# Reshaping a minibinder for a CopG family protein

The target was a ribbon-helix-helix protein of the CopG family from Thermococcaceae, or possibly one domain of it. All structures and binding outcomes described here were computed, not measured.

Target sequence: MLMGSVNAEHPISVRLPGYVVKKIDELIERKEFHSRSDFVRFAVTMALGQIMLEEARGVSKELTQEEVKAEAKEALRKLVAGEFED

Starting binder: QDFAERLRDEVVRRAPSPEFARFLRDYFDLMIERLRRARDPERRRRLRREIVRRAPEFLPANAILARAQ

Folding the sequences together gives this model.
């Protein structure tokens, strides 16, 4: 549960190409997103997540790509195994 | 509690800081909301697979940050 300021209300303005806005509106029409604001919040949060992953990889220069993949695979196995122990 | 929600909670629990935990909860809550809104079964399967794929990617990052201390 998140405590503190509800939905940090910091308005921002962006100008987007018309074809981009049209695509966003199509997603809203298909009920994939509630509004243009919902789409933007989603897109920004996903972009921040990707950036954070890239930065974390830069901090650990001692790990190889193979070690990172193996650790991720093992973590997934543990989570999935927990789900199959009915 | 749904599997996607349990996966979110496990990733959040393993976060290296309260700030990162807060971000991860918001991140996965947005993905789960997309899943909940989807009515097409094939779309629901794709969205669920994306959550399952994405969650483990944050686990190595947490371990990496913990070792960097």
């Amino acid at each position: 549960m998140l405590m503190g300021s509800v939905n940090a209300e910091h308005p921002i303005s962006v100008r987007l190409p018309g074809y981009v806005v049209k695509k966003i509106d199509e997603l809203i029409e298909r009920k994939e997103f509630h509004s243009r604001s919902d789409f933007v919040r989603f897109a920004v949060t996903m972009a921040l997540g990707q950036i954070m992953l890239e930065e974390a990889r830069g901090v650990s220069k001692e790990l190889t790509q193979e070690e990172v993949k193996a650790e991720a695979k093992e973590a997934l196995r543990k989570l999935v195994a927990g789900e199959f122990e009915d | 509690q749904d599997f996607a929600e349990r996966l979110r909670d496990e990733v959040v629990r393993r976060a290296p800081s309260p700030e990162f935990a807060r971000f991860l909860r918001d991140y996965f809550d947005l993905m789960i909301e997309r899943l909940r809104r989807a009515r097409d079964p094939e779309r629901r399967r794709r969205l669920r697979r994306e959550i399952v794929r994405r969650a483990p990617e944050f686990l190595p990052a947490n371990a990496i940050l913990a070792r960097a201390q």

The 69-residue binder began with all three of its helices against the target. Helix 2 laid Phe20, Phe23, Tyr27, Leu30 and Met31 along a largely nonpolar helical stretch of the target, from Phe42 to Met52. At one end, binder Arg34 and Arg43 formed salt bridges with target Glu32. Helix 3 also reached target Leu53, Ser60, Ala72 and Leu76, while helix 1 met target Leu79 and Glu83.

At each step, a script applied several swaps to the parent, meaning the best design so far. Below, swaps and unlabelled residues belong to the binder.

1. D26P + L30I + A61L. Leu30 rested on target Phe42 and Thr45, Ala61 grazed target Leu53 and Ala56, and Asp26 had no lasting contact. Computed binding went down sharply, and the variant could not be placed reliably on the target. Proline lacks the backbone hydrogen that a helix needs for its hydrogen bonds, so a distorted helix 2 is a plausible cause.

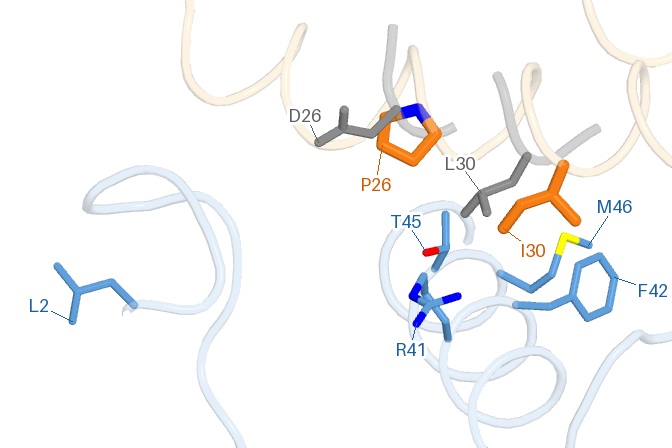
L30I and D26P near target Arg41, Phe42, Thr45 and Met46, with old side chains in gray, new ones in orange and target residues in blue. Dashes in these pictures mark polar contacts in a single prediction; the text follows the consensus of the predictions, so the two can differ.

2. F3Y + R22K + I64S. Phe3 lay against target Glu83 and Ile64 against target Ser60 and Leu63, while Arg22 had no regular partner. The modelled interaction got much weaker, with no dependable bound arrangement. A small, polar serine may have given up useful packing at position 64, though the other swaps could share the blame.

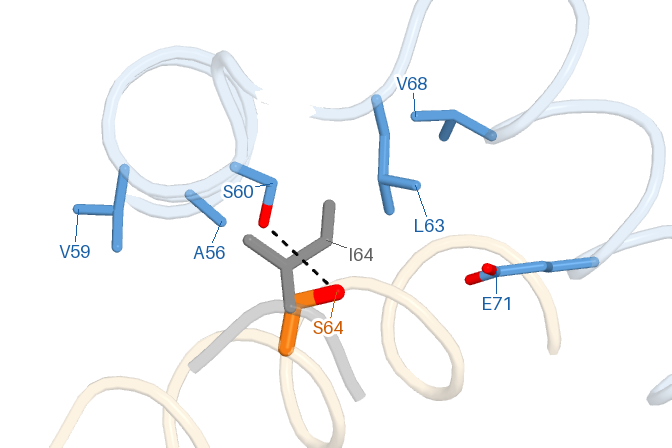
I64S beside target Ala56, Val59, Ser60, Leu63 and Val68.

3. R6K + R22K + R54H. Arg6 brushed target Glu83, Arg22 held no stable contact, and Arg54 hydrogen-bonded to target Gln50. Computed binding fell steeply, leaving the binder's position uncertain. The lysines preserved charge, so suspicion falls more on histidine, which is shorter than arginine and usually neutral.

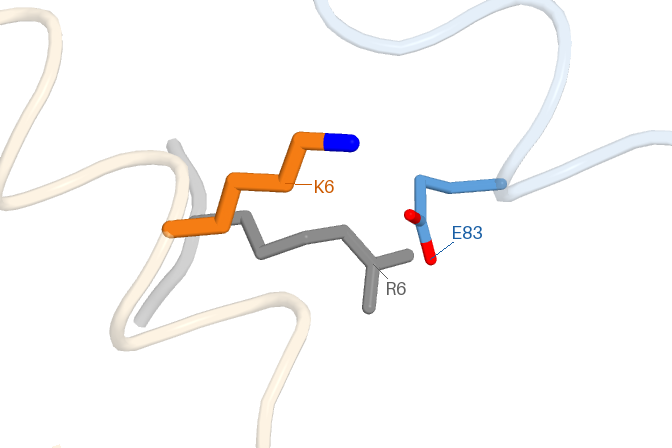
R6K next to target Glu83.

4. F58V + A61K. Phe58 covered target Gly49 and Leu53, and Ala61 sat just within reach of target Leu53 and Ala56. The result was a far weaker modelled interaction and no convincing complex. Glycine leaves a hollow on a helix surface that a ring can fill and valine may not reach. Lysine would also have brought a charge to a nonpolar patch.

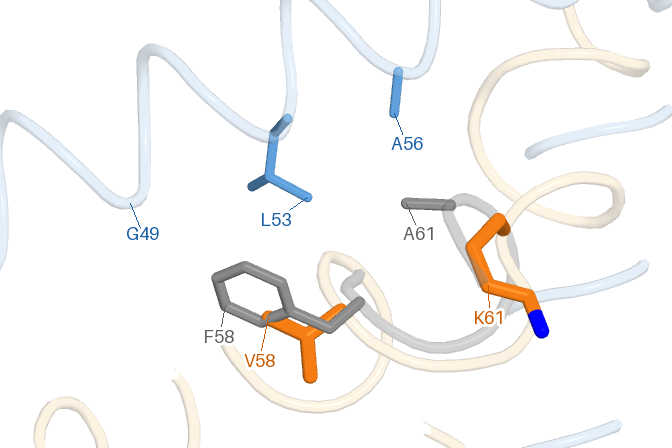
A61K and F58V overlaid on the parent's pose, with target Gly49, Leu53 and Ala56.

5. R6Q + L7F. In helix 1, Arg6 lightly touched target Glu83 and Leu7 leaned on target Leu79. Computed binding went down a long way, and no trustworthy placement emerged. The ring may have been too bulky for the leucine's space, or the positive charge may have mattered near the target's acidic tail.

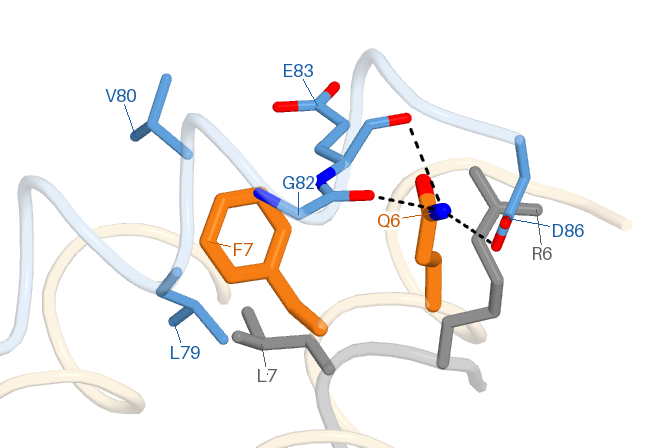
R6Q and L7F with target Leu79, Val80, Glu83 and Asp86.

6. Y27E + M31F + R34A. Tyr27 spanned target Thr45, Met46 and Gly49, and Met31 also met target Met46. Arg34 paired with target Glu32 while lying along target Phe33 and Phe42. The modelled interaction became much weaker, without a well-defined docking position. Putting a charge in the nonpolar face while deleting a salt bridge probably disturbed too much of helix 2's contact surface.

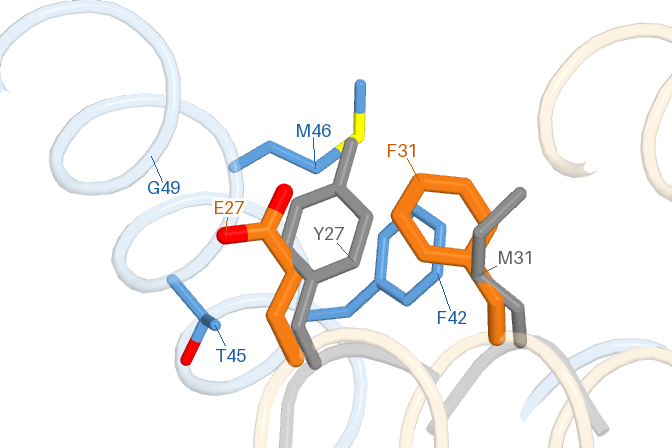
Y27E and M31F facing target Phe42, Thr45, Met46 and Gly49.

7. D26W + R54Q + L65M. Asp26 had no consistent partner, Arg54 made its hydrogen bond to target Gln50, and Leu65 skimmed target Ala56. Computed binding dropped heavily, and the complex was too uncertain to read. As in step 3, losing Arg54 may have contributed, but neither step changed it alone.

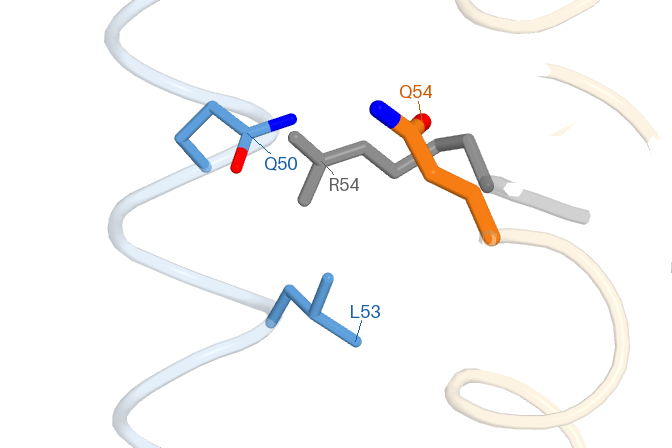
R54Q near target Gln50 and Leu53.

8. R43T + L59I. Arg43 formed a salt bridge with target Glu32, and Leu59 sat on target Ala75. Computed binding stayed about level, and the parent was retained. Ile59 kept the alanine contact, whereas Thr43 no longer engaged the target. This suggests that the salt bridge from position 43 was dispensable, perhaps because Arg34 already paired with the same glutamate.

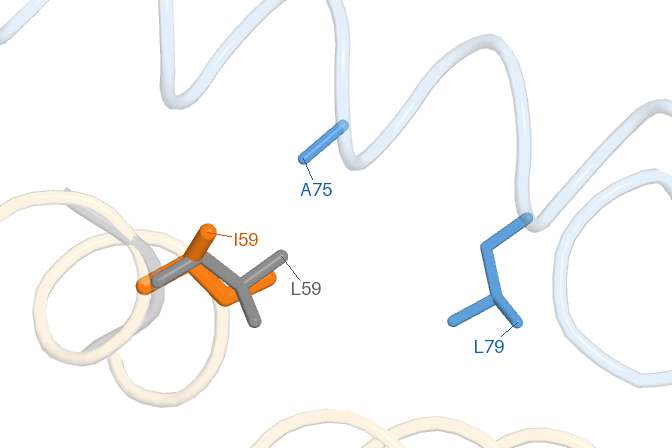
L59I beside target Ala75 and Leu79.

9. E10I + F20V + L59D. Glu10 touched target Leu79, Phe20 target Met52, and Leu59 target Ala75. The modelled interaction got far weaker, and the binder found no reliable seat. Position 59 had just accepted isoleucine, but aspartate is costly to pull out of water onto a nonpolar surface. The smaller side chain at position 20 may have added to the loss.

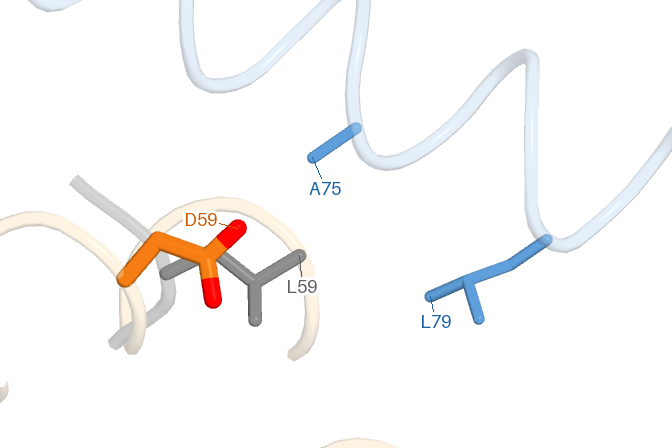
L59D superimposed on the parent's pose, near target Ala75 and Leu79.

10. R43L + P56E. Arg43 was paired with target Glu32, and Pro56 pressed against target Leu76. Computed binding went up, and both swaps passed into the new parent. Leu43 and Glu56 touched those same partners, without the old salt bridge. Neighbouring binder Glu57 gained a salt bridge to target Arg57, while Arg37 lost its hydrogen bond to target His34. Removing a proline may have let helix 3 settle better, although the leucine's share cannot be separated out.

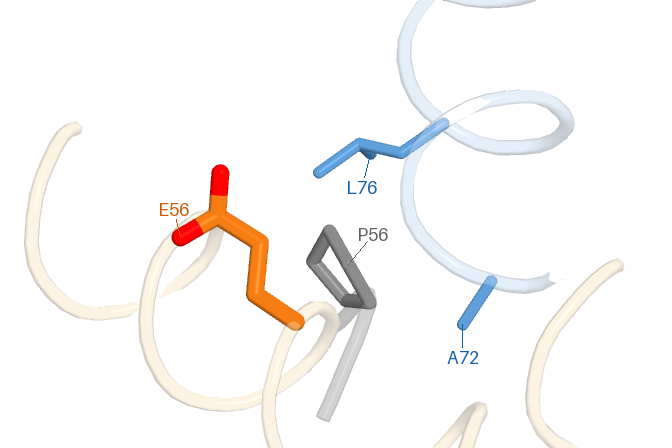
P56E with target Ala72 and Leu76.

11. Y27Q + R48N. Tyr27 lay across target Thr45, Met46 and Gly49, while Arg48 made no persistent contact. The modelled interaction got weaker. Gln27 held on to target Thr45 and Met46 but missed the glycine, and Arg54 gained a hydrogen bond to the backbone of target Met46. A broad aromatic ring probably covered this surface better than a slim polar chain.

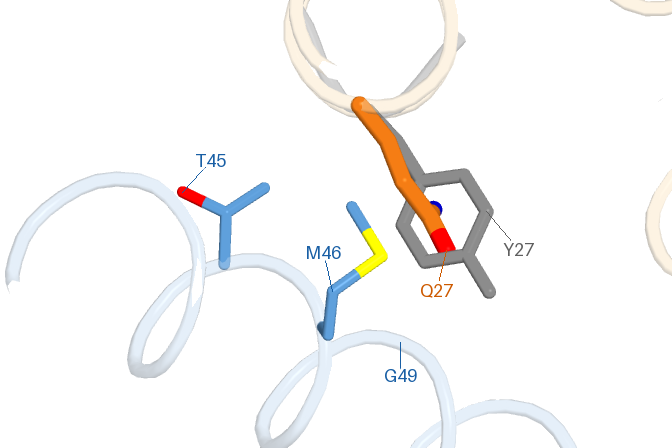
Y27Q against target Thr45, Met46 and Gly49.

12. F23R + R67K. Phe23 nestled among target Thr45, Leu48, Gly49 and Met52, and in this parent Arg67 formed a salt bridge with target Glu71. Computed binding plunged, and no credible bound structure remained. Forcing a charge into the nonpolar centre seems the likelier cause, since lysine at least preserved the charge at position 67.

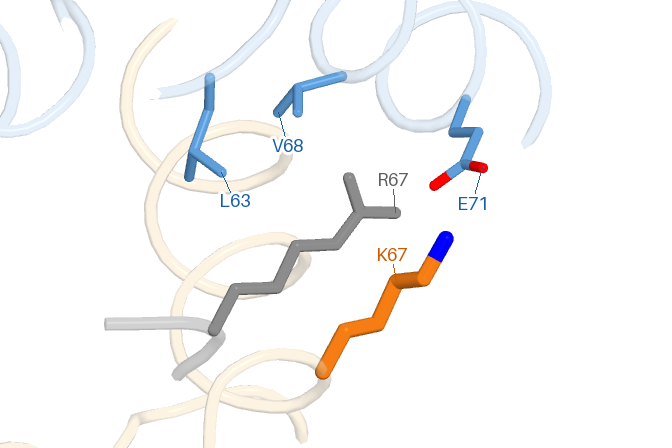
R67K laid onto the parent's pose, with target Leu63, Val68 and Glu71.

13. F23M + L43A + E56F. Phe23 occupied its site around target Gly49, Leu43 touched target Glu32, and Glu56 touched target Leu76. The modelled interaction came out much weaker. Met23 lost target Thr45 and Ala43 fell out of contact. Tyr27 also slipped off target Gly49, Met31 left target Met46, and the Glu57 salt bridge disappeared. Phe56 added target Lys73, Leu24 reached target Met52 and Leu65 reached target Glu55, but these gains apparently could not offset a looser centre.

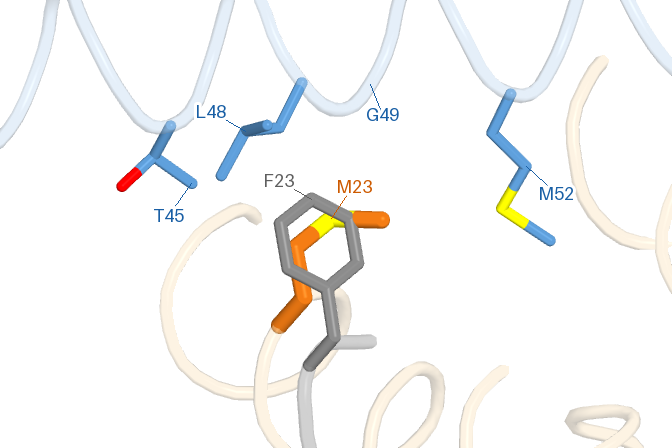
F23M among target Thr45, Leu48, Gly49 and Met52.

14. R6K + F20M. Arg6 made glancing contact with target Glu83, and Phe20 rested on target Met52. Computed binding was essentially unchanged, so neither swap was kept. Lys6 grazed target Leu79, and Met20 took over the contact with target Met52. Position 20 seemingly did not need a ring, and R6K now looked a less likely cause of the drop in step 3.

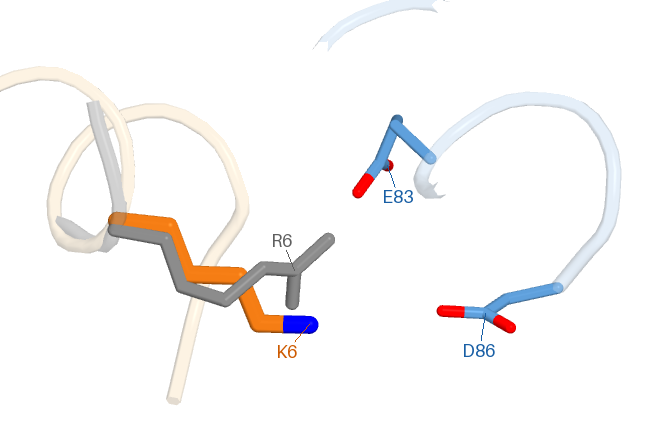
R6K near target Glu83 and Asp86.

15. F3Y + L30A + F58M. Phe3 met target Glu83, Leu30 fitted against target Arg41, Phe42 and Thr45, and Phe58 covered target Gly49 and Leu53. Computed binding went down greatly. Tyr3 and Met58 kept their predecessors' partners, and both Met58 and Leu24 picked up target Met52, but Ala30 reached only target Phe42. Thinner packing at position 30 is the most visible explanation, though losing the ring at 58 may also have mattered.

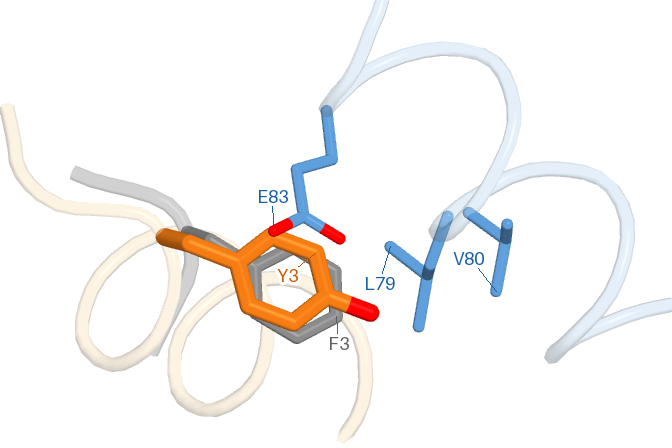
F3Y beside target Leu79, Val80 and Glu83.

16. R6M + L43F. Arg6 sat at the fringe of target Glu83, and Leu43 lay against target Glu32. The modelled interaction weakened. Met6 brushed target Leu79, Phe43 stayed on target Glu32, and Arg37 regained its hydrogen bond to target His34. These contacts do not explain the decline.

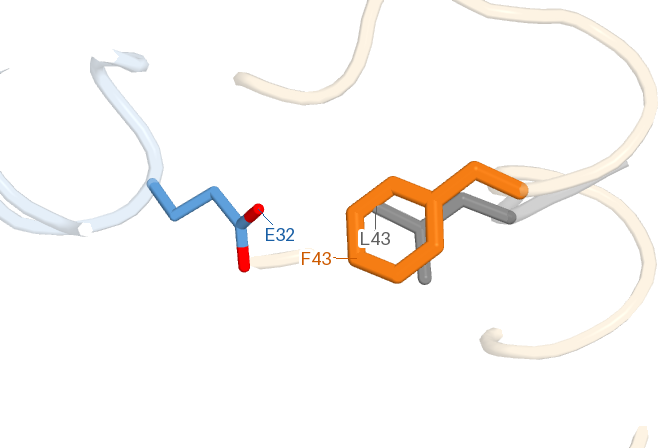
L43F next to target Glu32.

17. F20R + A38T + R53E. Phe20 leaned on target Met52, while Ala38, in a loop, and Arg53, in helix 3, had no settled contacts. The modelled interaction got stronger, and this variant became the parent. Arg20 still lay against target Met52 and added a salt bridge to target Glu55. Thr38 just reached target Lys31 and Glu32, and Glu53 stayed off the interface. Elsewhere, Leu24 gained target Met52, Arg37 target Phe33, and Ile64 target Ala56. Arginine plausibly suited position 20 because its hydrocarbon stem could pack while its tip paired with an acid, but the other swaps may have helped too.

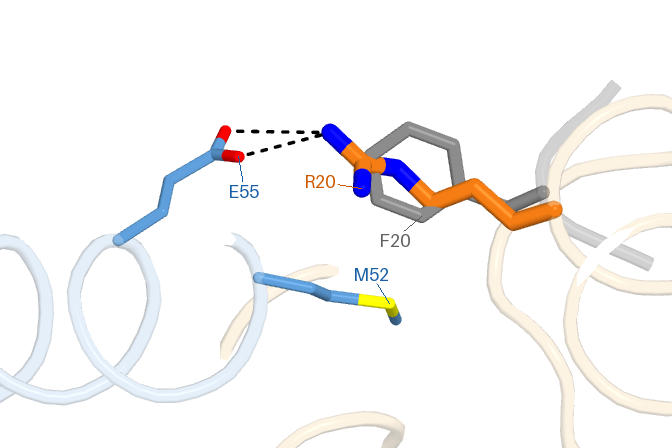
F20R with target Met52 and Glu55.

18. R20Y + R34W. Both arginines combined packing with a salt bridge: Arg20 at target Met52 and Glu55, and Arg34 at target Phe33, Phe42 and Glu32. Computed binding fell far below the parent's. The rings kept the nonpolar contacts and Trp34 hydrogen-bonded to target Glu32, but both salt bridges were gone. Helix 1 gained some packing, while Leu30, Arg37 and Leu43 lost some. Charge pairing probably supplied something that aromatic bulk could not.

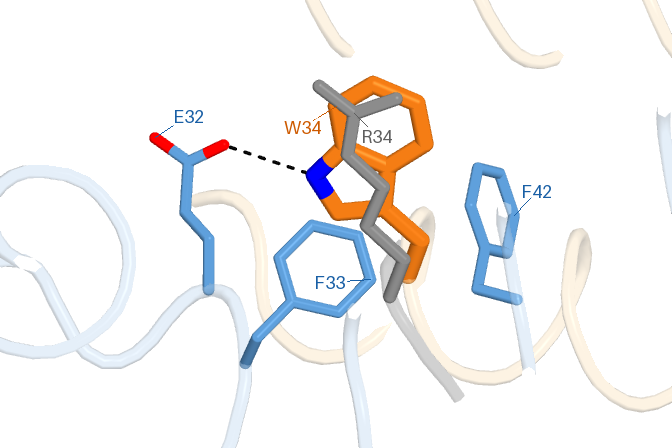
R34W beside target Glu32, Phe33 and Phe42.

19. P16L + A61E. Pro16, in a loop, only skirted target Met52, as Ala61 did target Leu53 and Ala56. The modelled interaction got much weaker. Leu16 made no lasting contact, while Glu61 pressed onto the alanine's nonpolar neighbours. Leu59 and Pro60 gained contacts, but the Arg20 salt bridge vanished, along with the packing that Leu24 and Ile64 had acquired in step 17. A crowded, partly buried acid may have shifted the binder, or the loop may have needed its proline.

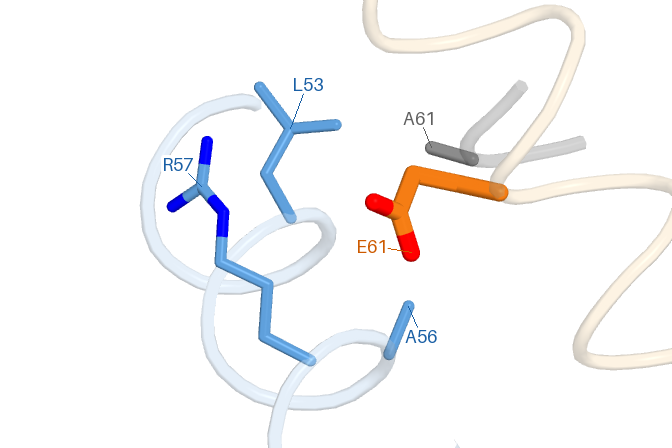
A61E near target Leu53, Ala56 and Arg57.

The best design came from step 17 and carried F20R + A38T + R43L + R53E + P56E. Its computed binding was far above that of the starting design, and its interface was predicted with confidence.

Final binder: QDFAERLRDEVVRRAPSPERARFLRDYFDLMIERLRRTRDPELRRRLRREIVERAEEFLPANAILARAQ

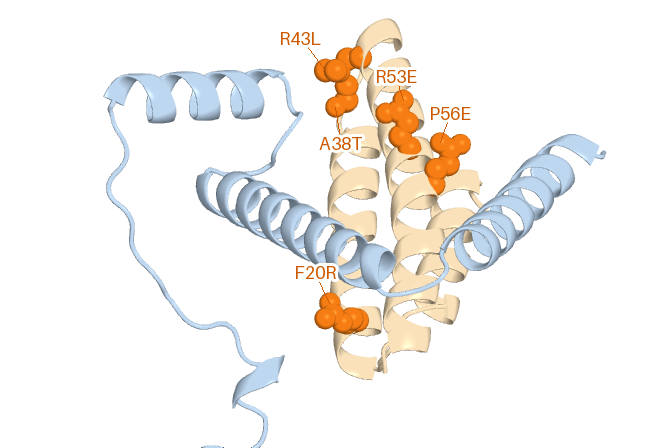
The whole final complex, with the target in pale blue, the binder in pale orange and side chains that differ from the start as orange spheres.

What does this target want from a binder? Because the swaps always came in groups, preferences at single positions remain inferences. The predictions favor a nonpolar centre, with aromatic Phe23, Tyr27 and Phe58 around target Gly49, Leu30 on target Phe42 and Thr45, and Met31 on target Met46. Farther out, the best design kept Leu7 on target Leu79 and Ile64 among target Ala56, Val59, Ser60 and Val68.

Around that centre, the predictions favor arginines facing the target's glutamates, most clearly Arg20 at target Glu55 and Arg34 at target Glu32. In the final model, Arg6 and Arg67 likewise paired with target Glu83 and Glu71. Position 43 did not appear to need a charge, and leucine there was favored together with glutamate in place of Pro56.

The predictions disfavor variants that shrink the central side chains, trade Arg20 and Arg34 for rings, or put proline into helix 2. They also argue against charges at positions 23, 27 and 59, and for keeping position 61 small: every variant with leucine, lysine or glutamate there had much weaker computed binding.